Q: The target is the transcription antitermination protein NusB, from the Bacteroidota/Chlorobiota group: MALTRRYLREKALQVLYAFELTKDPIEQVKQLQYEDLEKKDDRKFCDDLINYTIQNNDKYESIITETVENWDMERIALIDSLIIKLCLTEFFHFEDIPPKVSINESIDIAKDFSTRNSGKFVNGVLDAILDKLQKENLIKKRGKGLINSRKHSLS

The starting design is a 92-residue minibinder: MREQFRRDAREFREAVRRIRRKMRRGEASYSDVEDAKFLLAKLAATISDFSGDFSPEVRRARKRFLRFFRTFFDVLKKFRRREREEEEEEER

Predicted structure:
């Protein structure tokens, strides 16, 4: 059975959440969670998501707190903050993924794994962050990453 | 570590079984999920207290925790999807 990018994003979220709760070494947490990842490319996708998110945690928290006005990271549910941080990793480090795709995936993951209102919260925060990053020319996309996934529903 | 971890693990397994039973009946609530989540956090805190301990007992506890963690996420996903399905039915 082929593993989807959705499944791999969910895996990265689970690894990061377990890492935050246990403080065990990240490679130990990955080992048990990666048992079903047989393809090298699937492991690389998860590794890049996880490693860039850990490496850039302080930067991402600054971006989030600047965006959500007067909110401390403590006031954001852990799982929502991790979903947002993973999406920021996609913005900065996955040049072939359109930002709107990353946001849609993050919203759906929040609906599946967080609270009833987390989809709206995650959507609002990520839309605001993306708008700011684009205005400041801080993200770079190429190829498929340049595709606008806006849906037209005109009569 | 042994006694508290074993108690919390048993309670976690019972909480998960309760969620699954209630979901089959359409009775599961966010409170049921939060109970399991809280117990998972307690198990994680116990693991964290033994950072740097690689004895066979602690290694087994870490493996059990990660299996419980995967179980929780599977159950949570099913719960959230059923909750959304119920909301869609009510809107009709």

Where do they meet?

A: Mainly along the binder's third helix, helped by its second. They cover a helical target surface that includes Q14, Y17, A18, L21, T22, L32 and F113, bordered by charged E10, D24, D112 and R116. All structures and binding outcomes here come from prediction, not measurement. Each variant is compared with the baseline, the best design so far.

Q: What does F73V/R80Y do?

A: It is computed to be strongly unfavorable. In the binder's third helix, F73 reaches target L13, Q14, Y17, I79 and F113, while the smaller valine keeps only Q14 and F113. Tyrosine at 80 lies along target residues 112 to 115 but loses arginine's hydrogen bond to the S114 backbone.

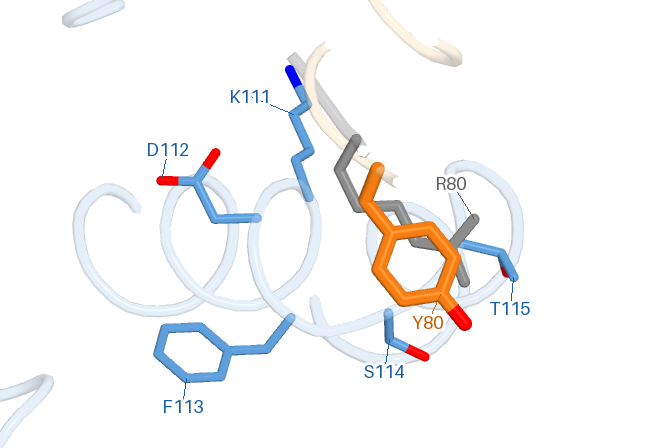
R80Y beside target D112, F113, S114 and T115, with the old side chain gray, the new one orange and target residues blue. Only one of the repeated predictions is pictured each time, with dashes for its possible hydrogen bonds; the discussion ignores those that don't recur across predictions.

Q: And F69R/F73R?

A: This is a far poorer predicted binder, with no reliable placement. The phenylalanines cover target Y17 and its neighbors, and putting two charges on that largely nonpolar patch is probably costly.

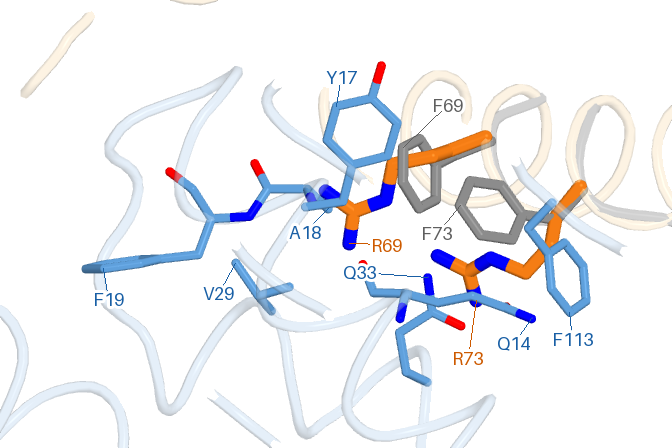
F69R/F73R laid onto the earlier pose, near target Q14, Y17, A18 and F113.

Q: What about F69R/E83I?

A: The pair is expected to reduce affinity sharply, and the binding position becomes uncertain. It replaces the ring against target Q14, Y17 and A18 and removes the acid that pairs with target R116.

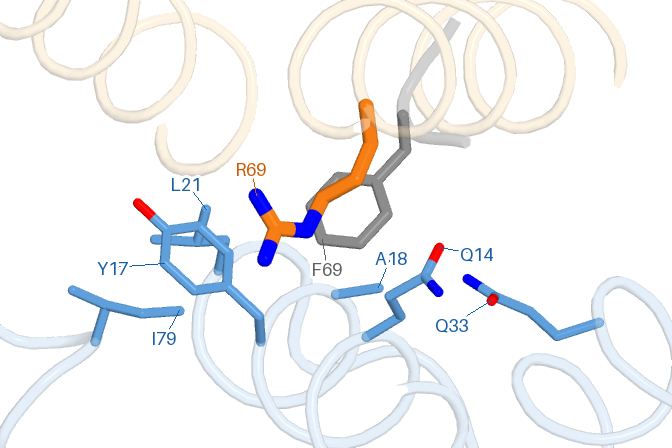
F69R near target Q14, Y17 and A18.

Q: How does F73L/K77N fare?

A: It is predicted to be very harmful, leaving no dependable model of the complex. Leucine is hydrophobic but lacks the broad ring, and asparagine cannot reproduce lysine's salt bridge to target E10.

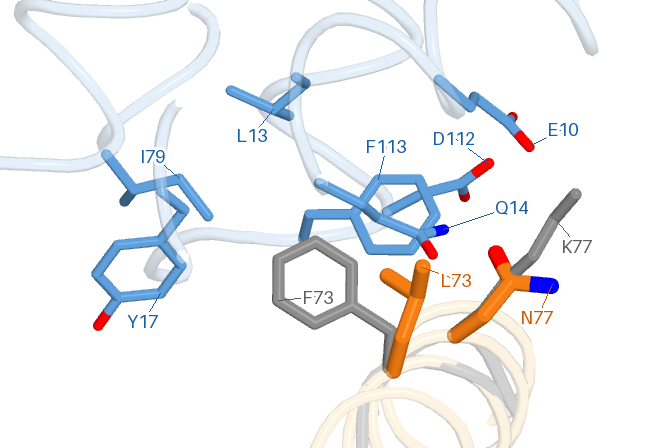
F73L/K77N laid onto the earlier pose, near target E10, Y17 and F113.

Q: R62Y/E83W?

A: This is expected to be a much weaker binder. Tyrosine touches target T22, D24 and Q28 and hydrogen-bonds to the V29 backbone, while tryptophan only grazes R116. The original salt bridges to D24 and R116 are gone, which may outweigh the new contacts.

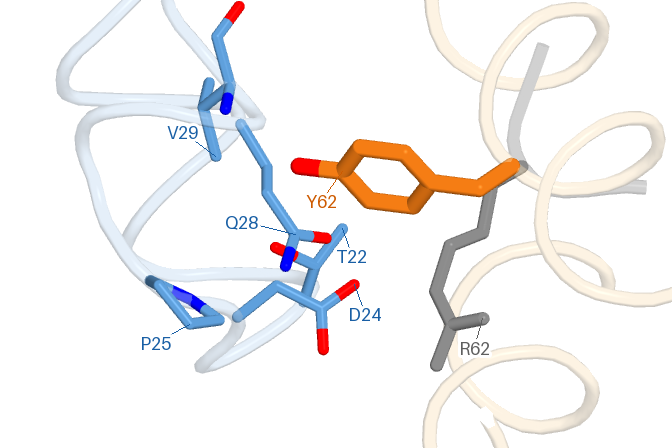
R62Y near target T22, D24, Q28 and V29.

Q: What happens with K37W/F73T?

A: It is computed to be highly unfavorable. Tryptophan, on the binder's second helix, rests against target Y17, which lysine only brushes. Threonine hydrogen-bonds to target Q14 but gives up the ring's contacts with L13, Y17 and I79.

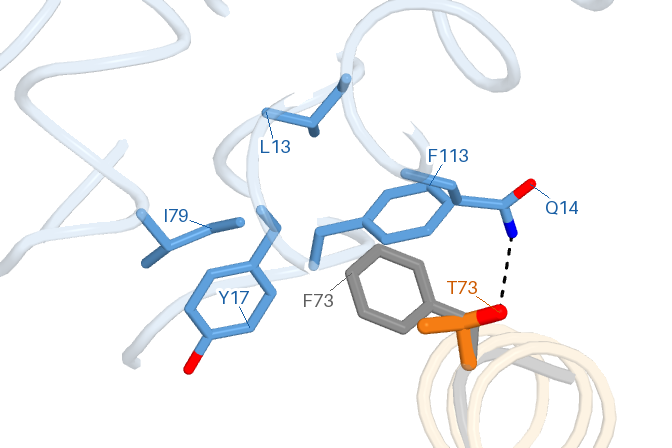
F73T near target L13, Q14, Y17, I79 and F113.

Q: And R70V/K77I?

A: Together they are expected to reduce affinity greatly. Valine cannot make arginine's hydrogen bond to the target L32 backbone. Isoleucine still touches target D112 and F113 but drops the E10 salt bridge, suggesting that nonpolar contact is a poor substitute here.

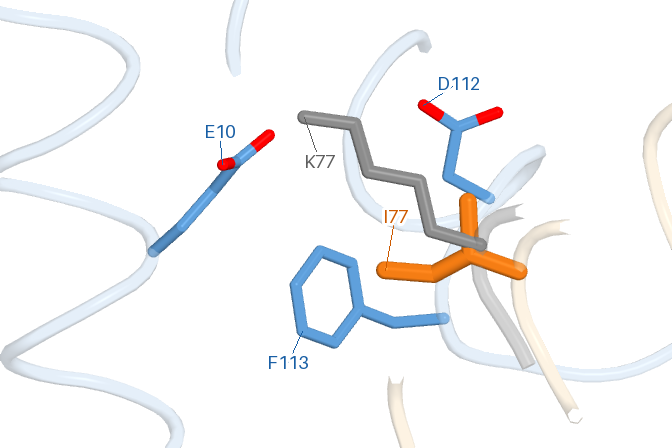
K77I near target E10, D112 and F113.

Q: What of F73T/L76H?

A: It is a much poorer predicted binder. Threonine again trades much of the ring's coverage for a hydrogen bond to target Q14. Histidine bonds to the target S114 backbone but loses leucine's hydrophobic contact with F113.

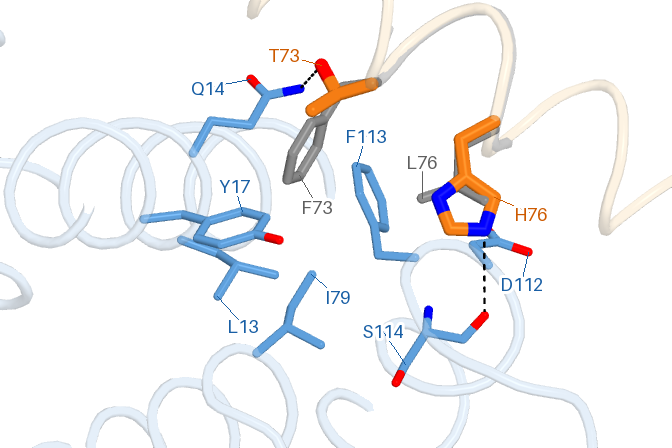
F73T/L76H near target Q14, F113 and S114.

Q: How about K63M/E87D?

A: This is predicted to be harmless, with no clear gain. Methionine lies against target L32 as lysine does, and the shorter acid still pairs with target R116. The baseline stays.

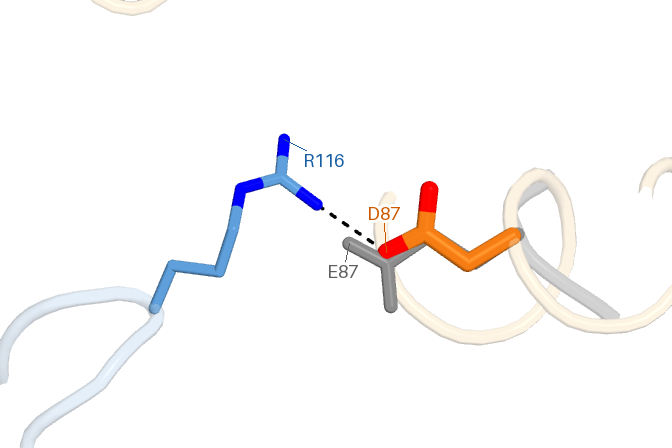
E87D beside target R116.

Q: F73Y/L76I?

A: It is expected to be a far weaker binder, and its placement is unreliable. Both original residues touch target F113. The added hydroxyl or the shifted branch may fit poorly, but no contacts are available to confirm this.

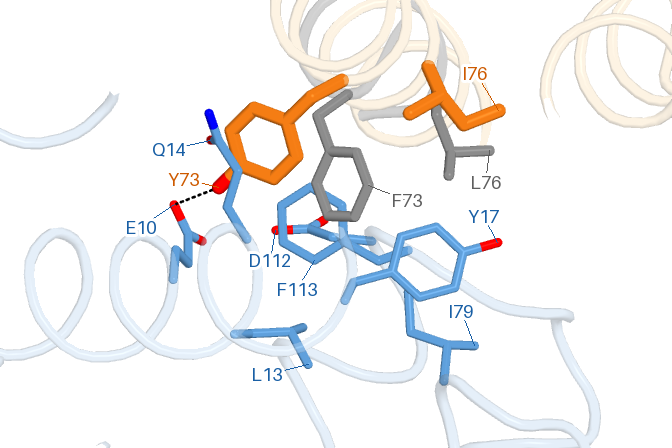
F73Y/L76I near target L13, Y17, I79 and F113.

Q: What does S48A/L66A do?

A: It is expected to enhance affinity, and both edits enter the baseline. A48, on the second helix, keeps serine's contact with target T22. A66, on the third, keeps target L32 but loses V29. The contacts do not explain the gain, though alanine's preference for helices might contribute.

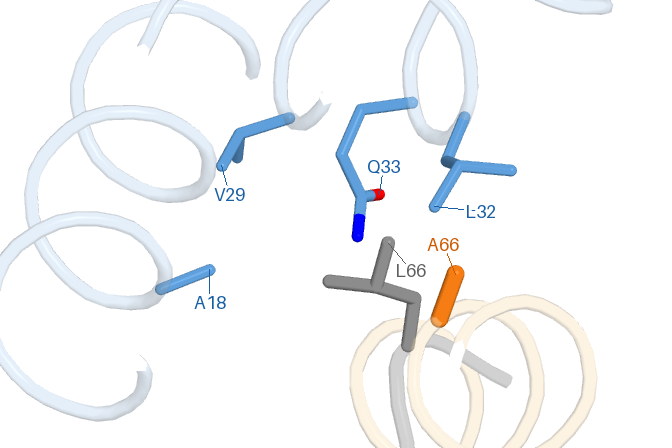
L66A near target V29 and L32.

Q: And A44F/R84E?

A: The pair is predicted to be very harmful, with no trustworthy binding position. A ring may crowd target L21, where the small alanine sits. Glutamate cannot donate arginine's hydrogen bond to the target K111 backbone, and would be expected to repel D112, the former salt-bridge partner.

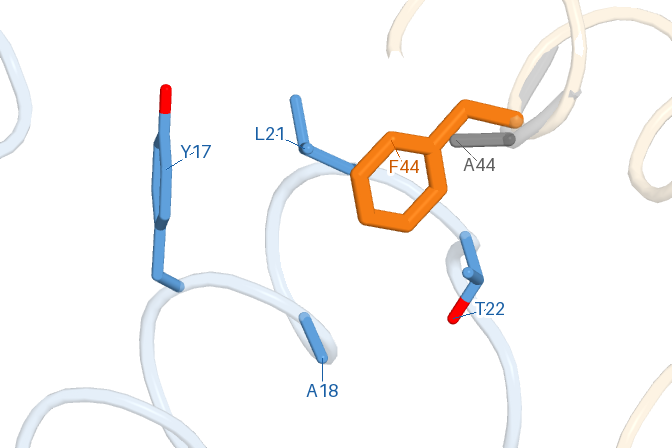
A44F laid onto the earlier pose, near target Y17, A18, L21 and T22.

Q: What about F73N/E87Y?

A: It is computed to be roughly neutral, so the baseline stays. Asparagine keeps target Q14 but loses Y17, I79 and F113, and tyrosine gives up the salt bridge to target R116. Binder A48 gains target K23, which hardly explains the tolerance. The ring at 73 appears not to be indispensable in this background.

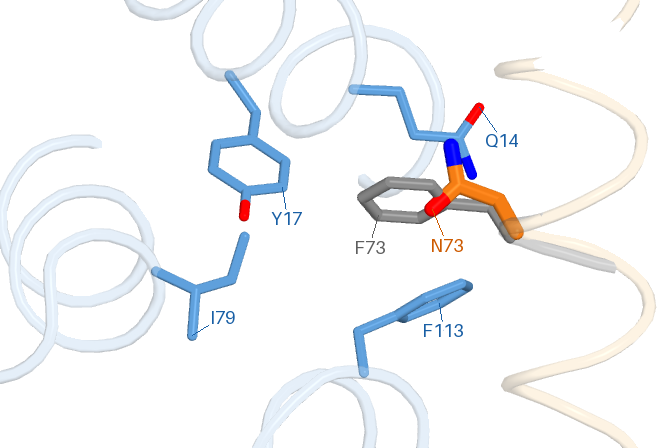
F73N near target Q14, Y17, I79 and F113.

Q: D8L/E87D?

A: Predicted affinity is about unchanged, and neither edit is kept. Position 8, on the first helix, has no lasting contact with the target as either residue, and D87 preserves the salt bridge to target R116.

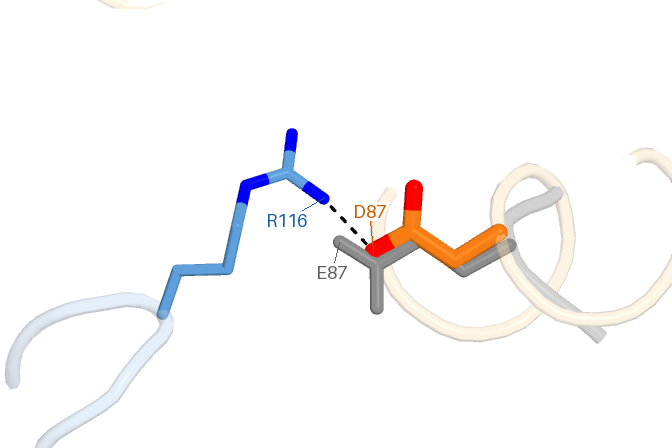
E87D beside target R116.

Q: How does R70L/L76G fare?

A: It is computed to be unfavorable. Leucine loses arginine's hydrogen bond to the target L32 backbone and the salt bridge it makes with E35 in this baseline. Glycine leaves target F113 and may also loosen the helix.

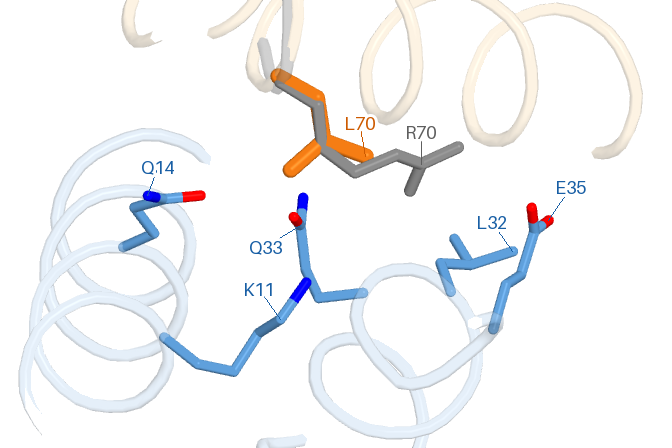
R70L near target Q14, L32, Q33 and E35.

Q: And F69Q/E87D?

A: This is a better predicted binder, and both edits join the baseline. Glutamine gives up target Y17, keeps A18 and hydrogen-bonds to the Q14 backbone, while D87 still pairs with target R116. A neutral amide may suit this spot better than the charged arginine of earlier variants, although neither edit appears alone.

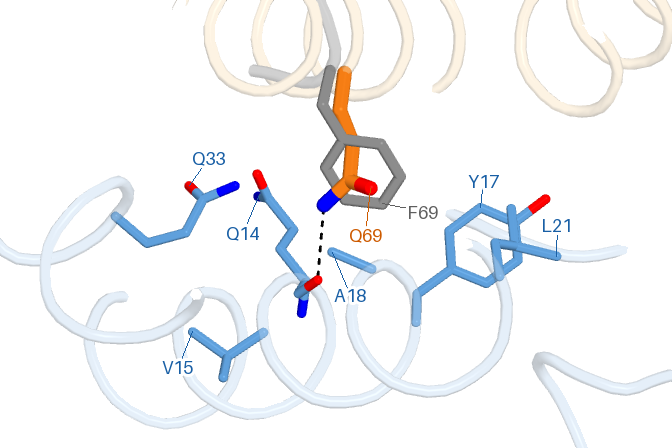
F69Q near target Q14, Y17 and A18.

Q: What happens with I47L/Q69N?

A: The pair is predicted to be harmless but no improvement, and is not kept. Leucine, on the second helix, loses target T22, which binder A44 picks up. Asparagine no longer reaches target A18 but retains the Q14 backbone hydrogen bond, perhaps the more important interaction.

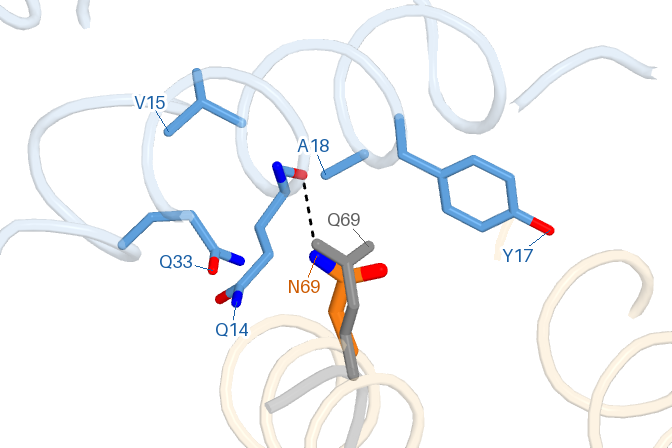
Q69N near target Q14 and A18.

Q: Which design is best overall?

A: The one carrying S48A/L66A/F69Q/E87D. It is expected to be a much stronger binder than the start, and its interface is modelled with confidence: MREQFRRDAREFREAVRRIRRKMRRGEASYSDVEDAKFLLAKLAATIADFSGDFSPEVRRARKRFARFQRTFFDVLKKFRRREREEDEEEER

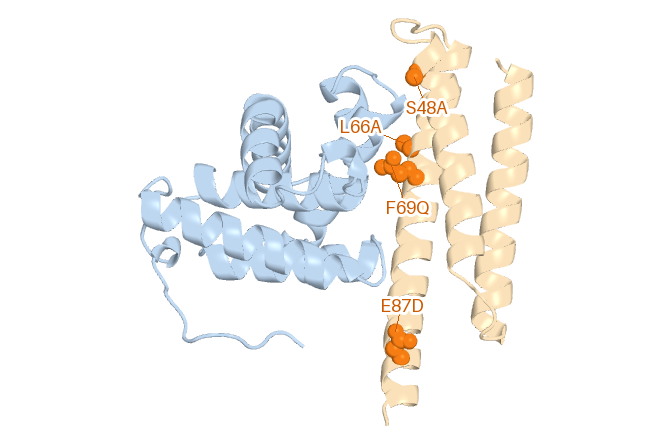
The final complex, with the target pale blue, the binder pale orange and side chains that differ from the start as orange spheres.

Q: What does this target want from a binder?

A: The predictions favor a helix with a hydrophobic center and well-matched charges around it, though paired edits leave individual contributions uncertain. Binder F73 covers target L13, Q14, Y17 and F113, with L76 also against F113. Phenylalanine is the safest choice at 73, although one asparagine variant holds level. At 69, a neutral amide that bonds to the target Q14 backbone is favored. Alanines suit 44, 48 and 66, facing target L21, T22 and L32 respectively.

Around that center, the predictions favor binder R62 against target D24, K77 against E10, R81 and R84 against D112, and acids at 83 and 87 near R116, with 87 the more forgiving. Binder R70, R80 and R84 also hydrogen-bond to the target backbone.

The changes to avoid, judging by the predicted losses, are arginine at 69 or 73, bulk at 44, an acid at 84, replacing L76, and trading the charged residues at 62, 70, 77, 80 or 83 for hydrophobic or aromatic ones.